Mutations in an antibody Fv designed against a copper chaperone

The target is a copper chaperone from Dermatophilus congolensis.

Target sequence: MNTTDITISGMTCGHCTSAVTSELLEVENISGVDIVLVAGGDSSVKITHEGSLDEGAVRAAVAEAGDYSVSF

Starting Fv, with heavy (H:) and light (L:) chains each numbered sequentially: VH: QVHLVQSGAEVKEPGSSVTVSCKASGGLSSNSVISWVRQAPGQGLEWMGGIIRSNGAATSAQRFQGRVTFTADESTTTVYMDLSSLRSDDTAVYYCARSILYTIAEENEELLFPFNSWGQGTLVTVSS VL: EIVMTQSPATLSLSSGERATLSCRASRSVDNYLAWYQQKPGQAPRLLIYDASNRMTGFSARFAGSGSGTEFTLTISSLQSEDSAIYYCQQYEEPPIVTFGQGTKVEIK

The predicted pose of the binder on its target:
Amino acid sequence: MNTTDITISGMTCGHCTSAVTSELLEVENISGVDIVLVAGGDSSVKITHEGSLDEGAVRAAVAEAGDYSVSF
Amino acid sequence: QVHLVQSGAEVKEPGSSVTVSCKASGGLSSNSVISWVRQAPGQGLEWMGGIIRSNGAATSAQRFQGRVTFTADESTTTVYMDLSSLRSDDTAVYYCARSILYTIAEENEELLFPFNSWGQGTLVTVSS
Amino acid sequence: EIVMTQSPATLSLSSGERATLSCRASRSVDNYLAWYQQKPGQAPRLLIYDASNRMTGFSARFAGSGSGTEFTLTISSLQSEDSAIYYCQQYEEPPIVTFGQGTKVEIK
């Protein structure tokens, strides 16, 4: 089990965090998502996963949830 | 994705206790909540309570207080539900399920992502 | 405790018909409302979260709507694989949750 910290910018409310979580959990090797929401700013996101994390898959998942910026 | 695997079926006598285990493959994040939901034959879903992985804080539904205990092992991959003073109307399938708890930093509020993973269920039969 | 009341108890429809399931909360739960699908012999499966957000893996035929105290799950063209019991669940006061008693959907 590994964790990777990322930053997601532009989330504004709790529904944004739920949508991002739902999409990230669809990535096969992701088992957990912990978001500390900073509304309208840079929110920290801790991803729990097995093996290596596919950056492209994470970006695709976040894009499904909304128009946010992802920083690794 | 997390997969929840529960211990096998149990047959118990009235007045006894049962322990059902729930093991998570793939690990659990600190903000995961493992809850227990039971379903008597032909009946609906009934929430019993749950435990937060990070700090071991447990909440029980009022009707089970005094009879149910939730614990987690040190590895944080297995959670246990102990139900005591069993009665025939405790016969049910017992499910574990994972939800996710967040806080919104600026508002200090808690939000829940609902049960996105469920164990296969454990049938507990209490003889009448 | 927030009481969730579902109606009808059973919904018997022909394939292709529109199914409408209702869920009422005893007080406002905002949009903190989920729907689960449970087929015989299986664990429940999360279908809708936050009242209207459909989980990946479910057909666009499923739609959730409502807020506050009144919620609806609609299946726009009922298929045989949709035969199941559907439960609503509130999570407005986490970690405490409450389920409705369920609506059984069956094909005539």

All structures and binding effects described here are computed rather than measured.

The first mutant combines H:Gly27→His and H:Leu28→Gln in CDR-H1. Both original residues graze the target's Met1, and the glycine also lies near Ser31 and Glu50 (target residues carry no prefix). Computed binding goes down sharply from the starting design, and no reliable complex emerges. The loop may need glycine's flexibility or small size, but the two mutations cannot be separated.

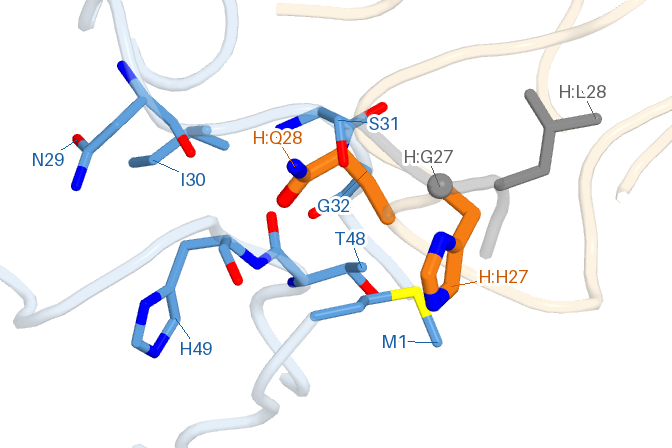
H:Gly27→His and H:Leu28→Gln overlaid on the earlier pose near Met1 and Ser31, with old side chains gray, new ones orange and target residues blue. Throughout, dashed lines are the polar contacts of just the one model drawn; the text counts only contacts that most of the models share.

The next mutant pairs H:Asn31→Asp with H:Phe113→Leu. The asparagine hydrogen-bonds to Asp34 and the Val33 backbone on a target strand, while the CDR-H3 phenylalanine covers Ser18, Thr21 and Ser22 on a helix. The pair is predicted to bind far worse, and its placement is uncertain. Aspartate would put a like charge beside Asp34, and leucine offers less flat surface; either could be responsible.

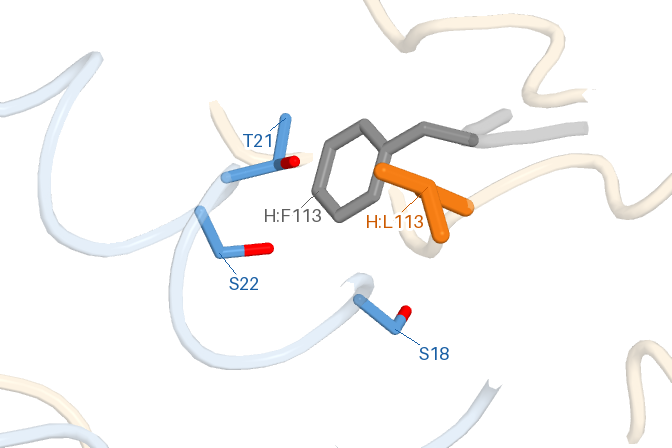
H:Phe113→Leu beside Ser18, Thr21 and Ser22.

H:Ile100→Ala is tested with L:Tyr49→Arg. The CDR-H3 isoleucine lightly contacts Thr21, Leu25 and Val33, and the framework tyrosine rests against Ser18, Ala19 and Ser22. This combination is computed to be strongly unfavorable, with no dependable binding geometry. Both mutations plausibly remove packing surface, and arginine also brings a charge to an uncharged patch.

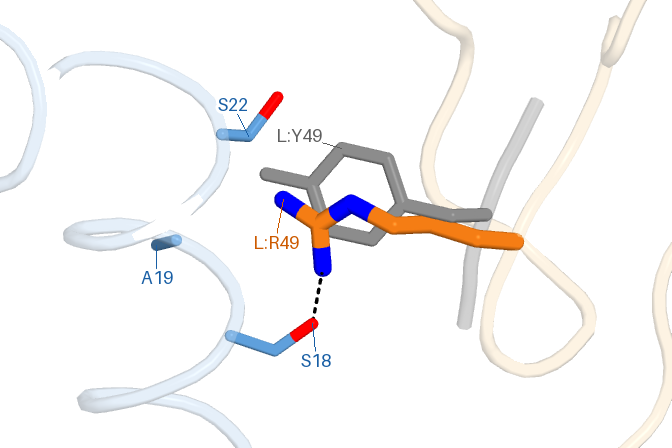
L:Tyr49→Arg beside Ser18, Ala19 and Ser22.

H:Phe113→Met alone replaces the ring lying over Ser18, Thr21 and Ser22. Computed binding drops steeply, and the model cannot place the Fv with confidence. Methionine is also hydrophobic, so the rigid, flat shape of phenylalanine probably matters.

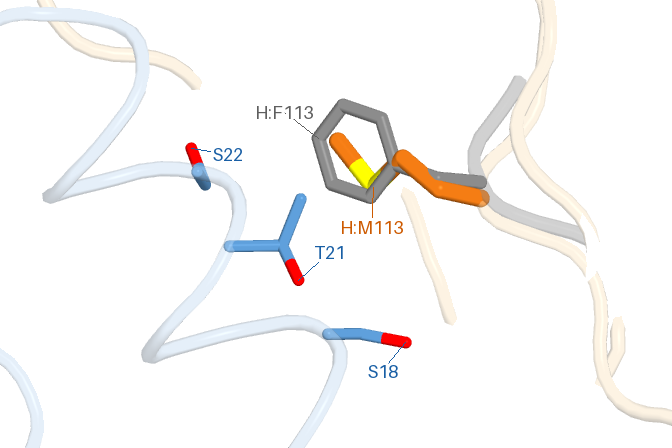
H:Phe113→Met next to Ser18, Thr21 and Ser22.

H:Ile100→Leu rearranges the side chain that skims Thr21, Leu25 and Val33. The mutant is predicted to bind better and becomes the running best. Leucine keeps the same light contacts, and H:Asn31 loses its hydrogen bond to Asp34, so the contacts do not explain the gain. Branching farther from the backbone may suit this largely nonpolar site.

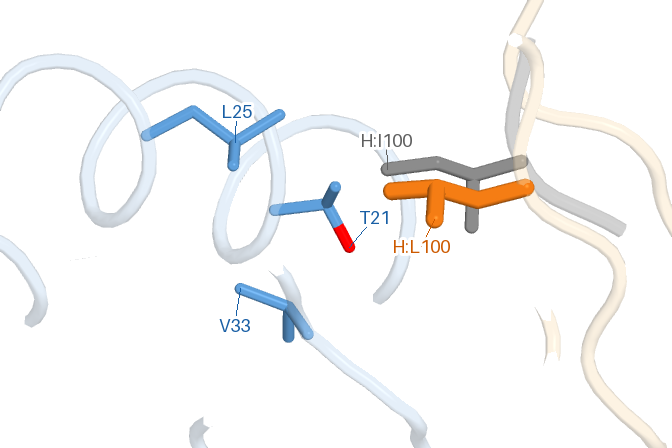
H:Ile100→Leu with Thr21, Leu25 and Val33.

H:Glu107→Ile removes a charge from a CDR-H3 position with no persistent target contact. Computed binding is essentially unchanged, and the mutation is not kept. Isoleucine also stays clear of the target. H:Glu106 now reaches Val38 and the Ala39 backbone, and H:Leu111 settles against Gly14, without net benefit.

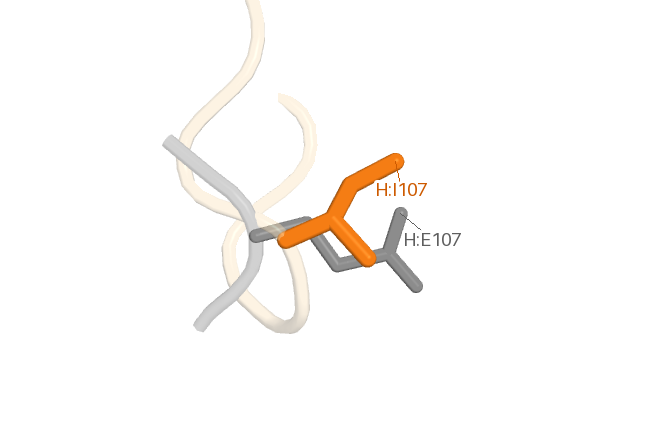
H:Glu107→Ile, with no target residue close enough to draw.

H:Leu111→Gly deletes a CDR-H3 side chain that only brushes Gly14 and Thr17 in the running best. Computed binding goes up, and the mutation is carried forward. Glycine makes no steady contact, but H:Tyr102 now lies against Gly14, and H:Glu106 contacts Val38 and hydrogen-bonds to the Ala39 backbone. Added room or flexibility may let the loop seat better. The H:Glu106 contacts also appeared in the previous, neutral mutant, making the tyrosine the likelier contributor.

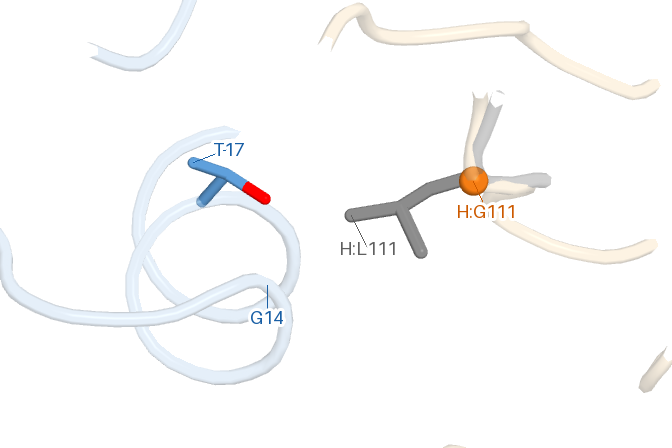
H:Leu111→Gly near Gly14 and Thr17.

H:Glu106→Tyr replaces the glutamate that touches Val38 and Ala39 and bonds to the latter's backbone. The effect is computed to be neutral, so the running best stands. Tyrosine retains only a glancing contact with Val38, suggesting that the glutamate's interactions with this target loop contribute little.

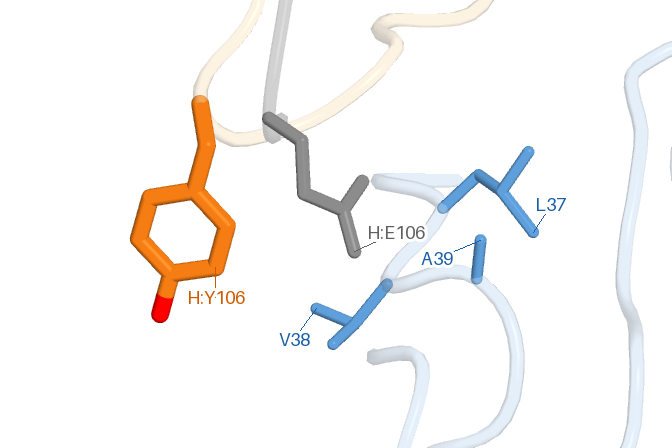
H:Glu106→Tyr beside Leu37, Val38 and Ala39.

L:Asp50→Asn neutralizes a CDR-L2 residue that hydrogen-bonds to His15 and Ser18. The mutant is predicted to bind about as well and is set aside. Asparagine keeps the Ser18 bond but loses His15, so neither the charge nor that histidine contact appears essential.

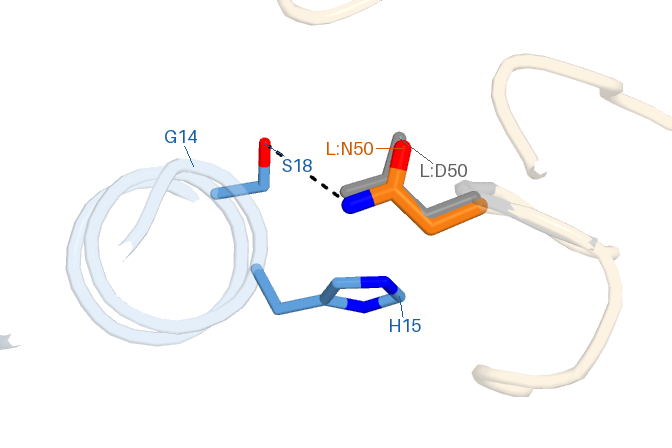
L:Asp50→Asn with Gly14, His15 and Ser18.

H:Arg98→Asp and H:Tyr102→Ser are introduced together. The arginine hydrogen-bonds to the Ser31 backbone; the tyrosine contacts Gly14, Thr17 and Ile35 and bonds to the Gly14 backbone. Computed binding goes down heavily, leaving no well-defined complex. Aspartate cannot replace arginine as a hydrogen-bond donor, and serine is probably too short to span helix and strand, though the individual costs are unknown.

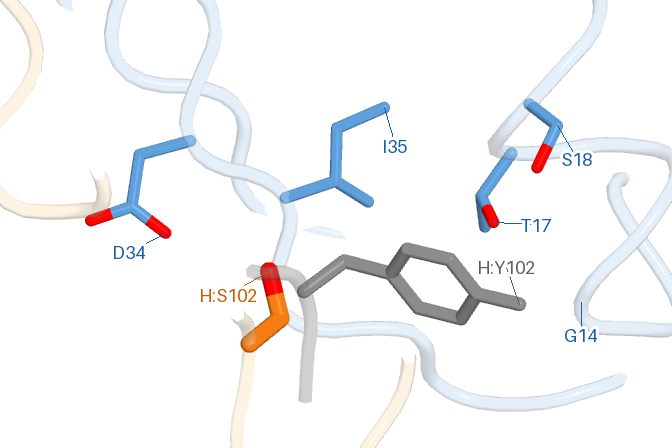
H:Tyr102→Ser overlaid on the earlier pose, with Gly14, Thr17 and Ile35.

H:Ser99→Gly in CDR-H3 accompanies L:Glu92→Asp in CDR-L3, and neither original residue has a lasting target contact. The pair is computed to be favorable, and both mutations enter the running best. The new residues also make no steady contact, while H:Glu106 loses its packing against Ala39. The contacts offer no explanation; an effect on loop conformation is possible, but neither mutation can be credited alone.

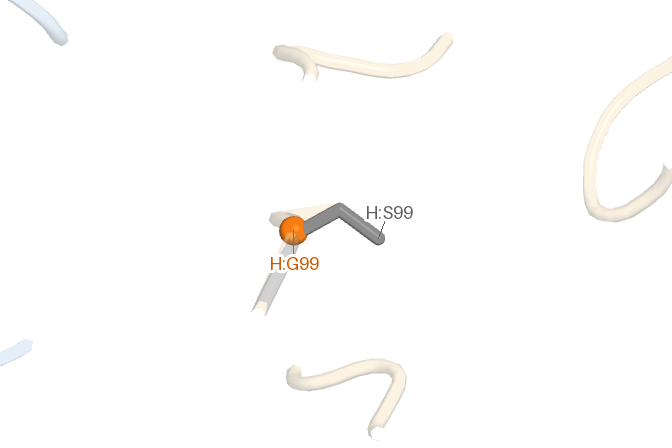
H:Ser99→Gly, with no target residue near enough to show.

Another mutant combines H:Leu100→Trp and H:Tyr102→Glu. The leucine now sits against Leu25, and the tyrosine against Gly14, Thr17 and Ile35. Predicted binding is much worse, and the Fv has no trustworthy position on the target. Tryptophan may overfill the leucine's site, while glutamate puts a charge where an aromatic ring lay; either or both could account for the loss.

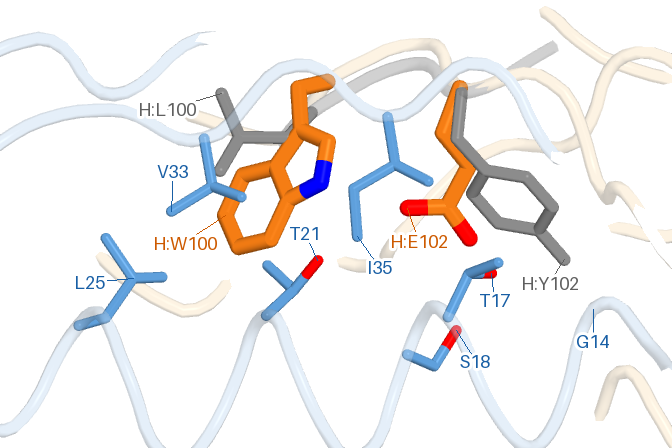
H:Leu100→Trp and H:Tyr102→Glu overlaid on the earlier pose, with Gly14, Thr17, Leu25 and Ile35.

H:Phe113→Ser removes the ring whose contacts now include Leu25 as well as Ser18, Thr21 and Ser22. The mutation is computed to be highly unfavorable, and no convincing complex forms. Together with the methionine result and the mutant containing leucine here, this suggests that the helix face needs a broad aromatic side chain.

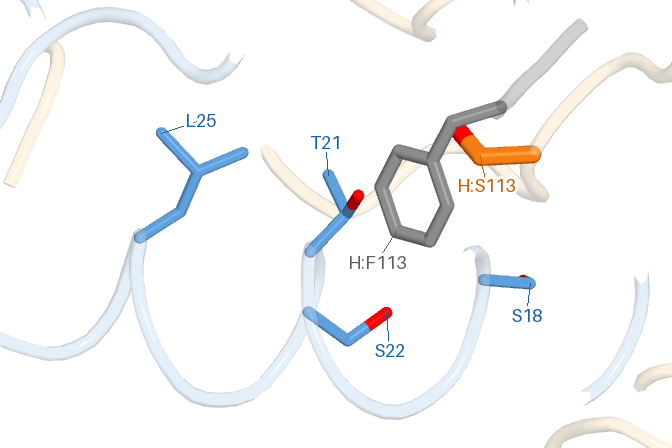
H:Phe113→Ser facing Ser18, Thr21, Ser22 and Leu25.

L:Thr56→Asn alters a CDR-L2 residue resting on Glu26. Computed binding stays level, and the running best is retained. Asparagine keeps that contact and adds a hydrogen bond to Glu23, while H:Gln1 gains one to the Leu25 backbone. Such peripheral bonds may do little more than replace bonds to water.

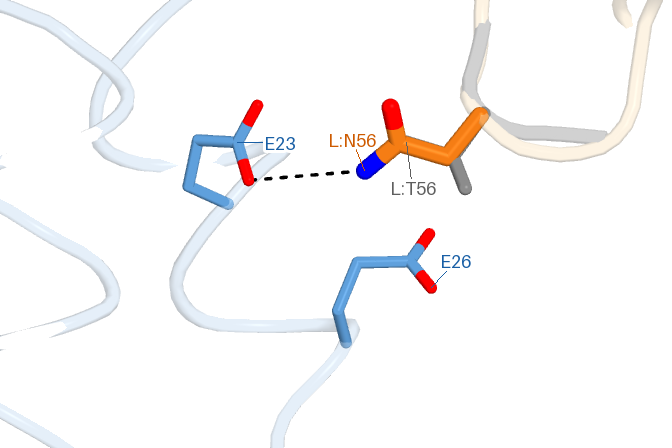
L:Thr56→Asn beside Glu23 and Glu26.

H:Tyr102→Thr changes only the tyrosine that bridges Gly14, Thr17 and Ile35. This mutant is predicted to bind far worse. Threonine still touches Thr17 and Ile35 but not Gly14; elsewhere, H:Phe113 loses Leu25 and H:Ser29 gains Gly32. The ring's reach and area therefore seem important, consistent with the losses in the mutants carrying serine or glutamate here.

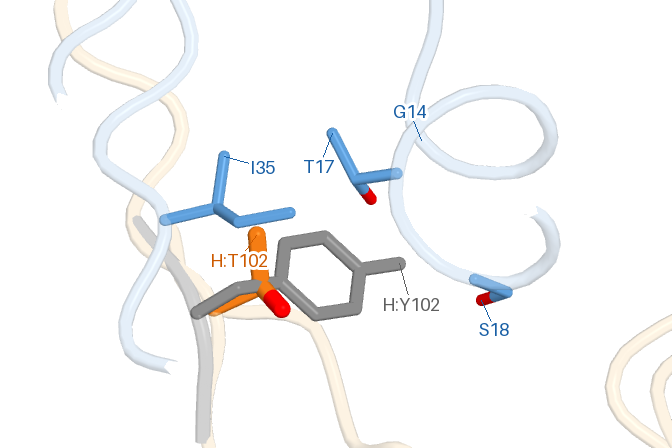
H:Tyr102→Thr with Gly14, Thr17, Ser18 and Ile35.

H:Gly26→Tyr is combined with H:Ser29→Gly in CDR-H1. The glycine lies loosely by Met1 and Glu50, and the serine by Gly32 and Thr48. Computed binding goes down, so neither mutation is kept. Tyrosine meets Ser31 and Glu50, the new glycine grazes only Thr48, and the H:Gly27 backbone bonds to Ser31, but H:Phe113 loses Leu25. The altered loop may shift the Fv away from its best fit on the helix.

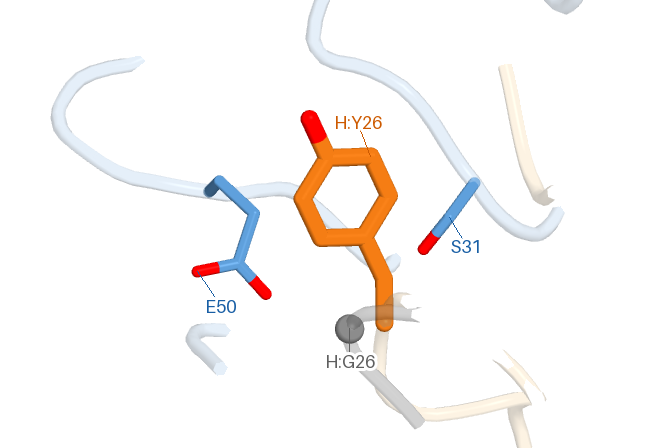
H:Gly26→Tyr beside Ser31 and Glu50.

The best design overall carries H:Ser99→Gly, H:Ile100→Leu, H:Leu111→Gly and L:Glu92→Asp. It is predicted to bind far better than the starting Fv, with a confidently modelled interface.

Final sequence: VH: QVHLVQSGAEVKEPGSSVTVSCKASGGLSSNSVISWVRQAPGQGLEWMGGIIRSNGAATSAQRFQGRVTFTADESTTTVYMDLSSLRSDDTAVYYCARGLLYTIAEENEEGLFPFNSWGQGTLVTVSS VL: EIVMTQSPATLSLSSGERATLSCRASRSVDNYLAWYQQKPGQAPRLLIYDASNRMTGFSARFAGSGSGTEFTLTISSLQSEDSAIYYCQQYDEPPIVTFGQGTKVEIK

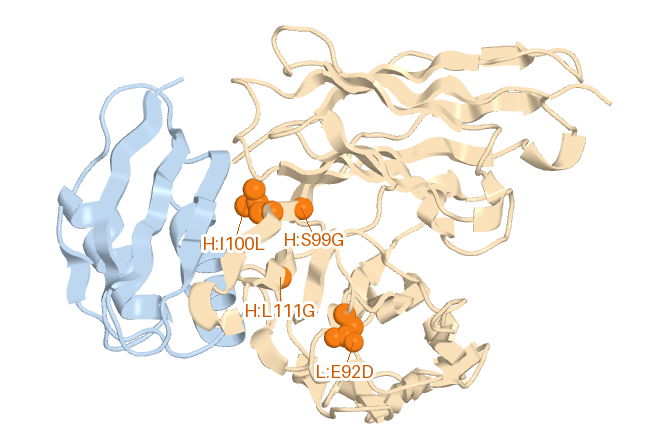
The final complex, with the target pale blue, the binder pale orange and side chains that differ from the start as orange spheres.

The predictions favor a binder that covers the target's helix and the neighboring strand together. The clearest needs are aromatic: phenylalanine at H:113 over Ser18, Thr21, Ser22 and Leu25, and tyrosine at H:102 across Gly14, Thr17 and Ile35. Leucine suits H:100 beside Leu25, and glycine is preferred to leucine at H:111. L:Tyr49 also covers the helix, although it was changed only in combination.

Along the strand, the modelled interface relies on hydrogen bonds to the target backbone. H:Arg98 bonds to Ser31 and H:Asn31 to Val33, and neither was mutated alone. The backbone of H:Thr103 and H:Ala105 pairs with Ile35 and Leu37, while H:Ile104 rests on Leu37. H:106, H:107, L:50 and L:56 each tolerate the one substitution tried, without gain.

The predictions argue against non-aromatic replacements at H:102 and H:113. More tentatively, since the evidence comes from paired mutations, they disfavor bulk at the CDR-H1 glycines, very small or very large residues at H:100, aspartate at H:31 or H:98, and arginine at L:49. Extra contacts at the rim do not by themselves raise computed binding.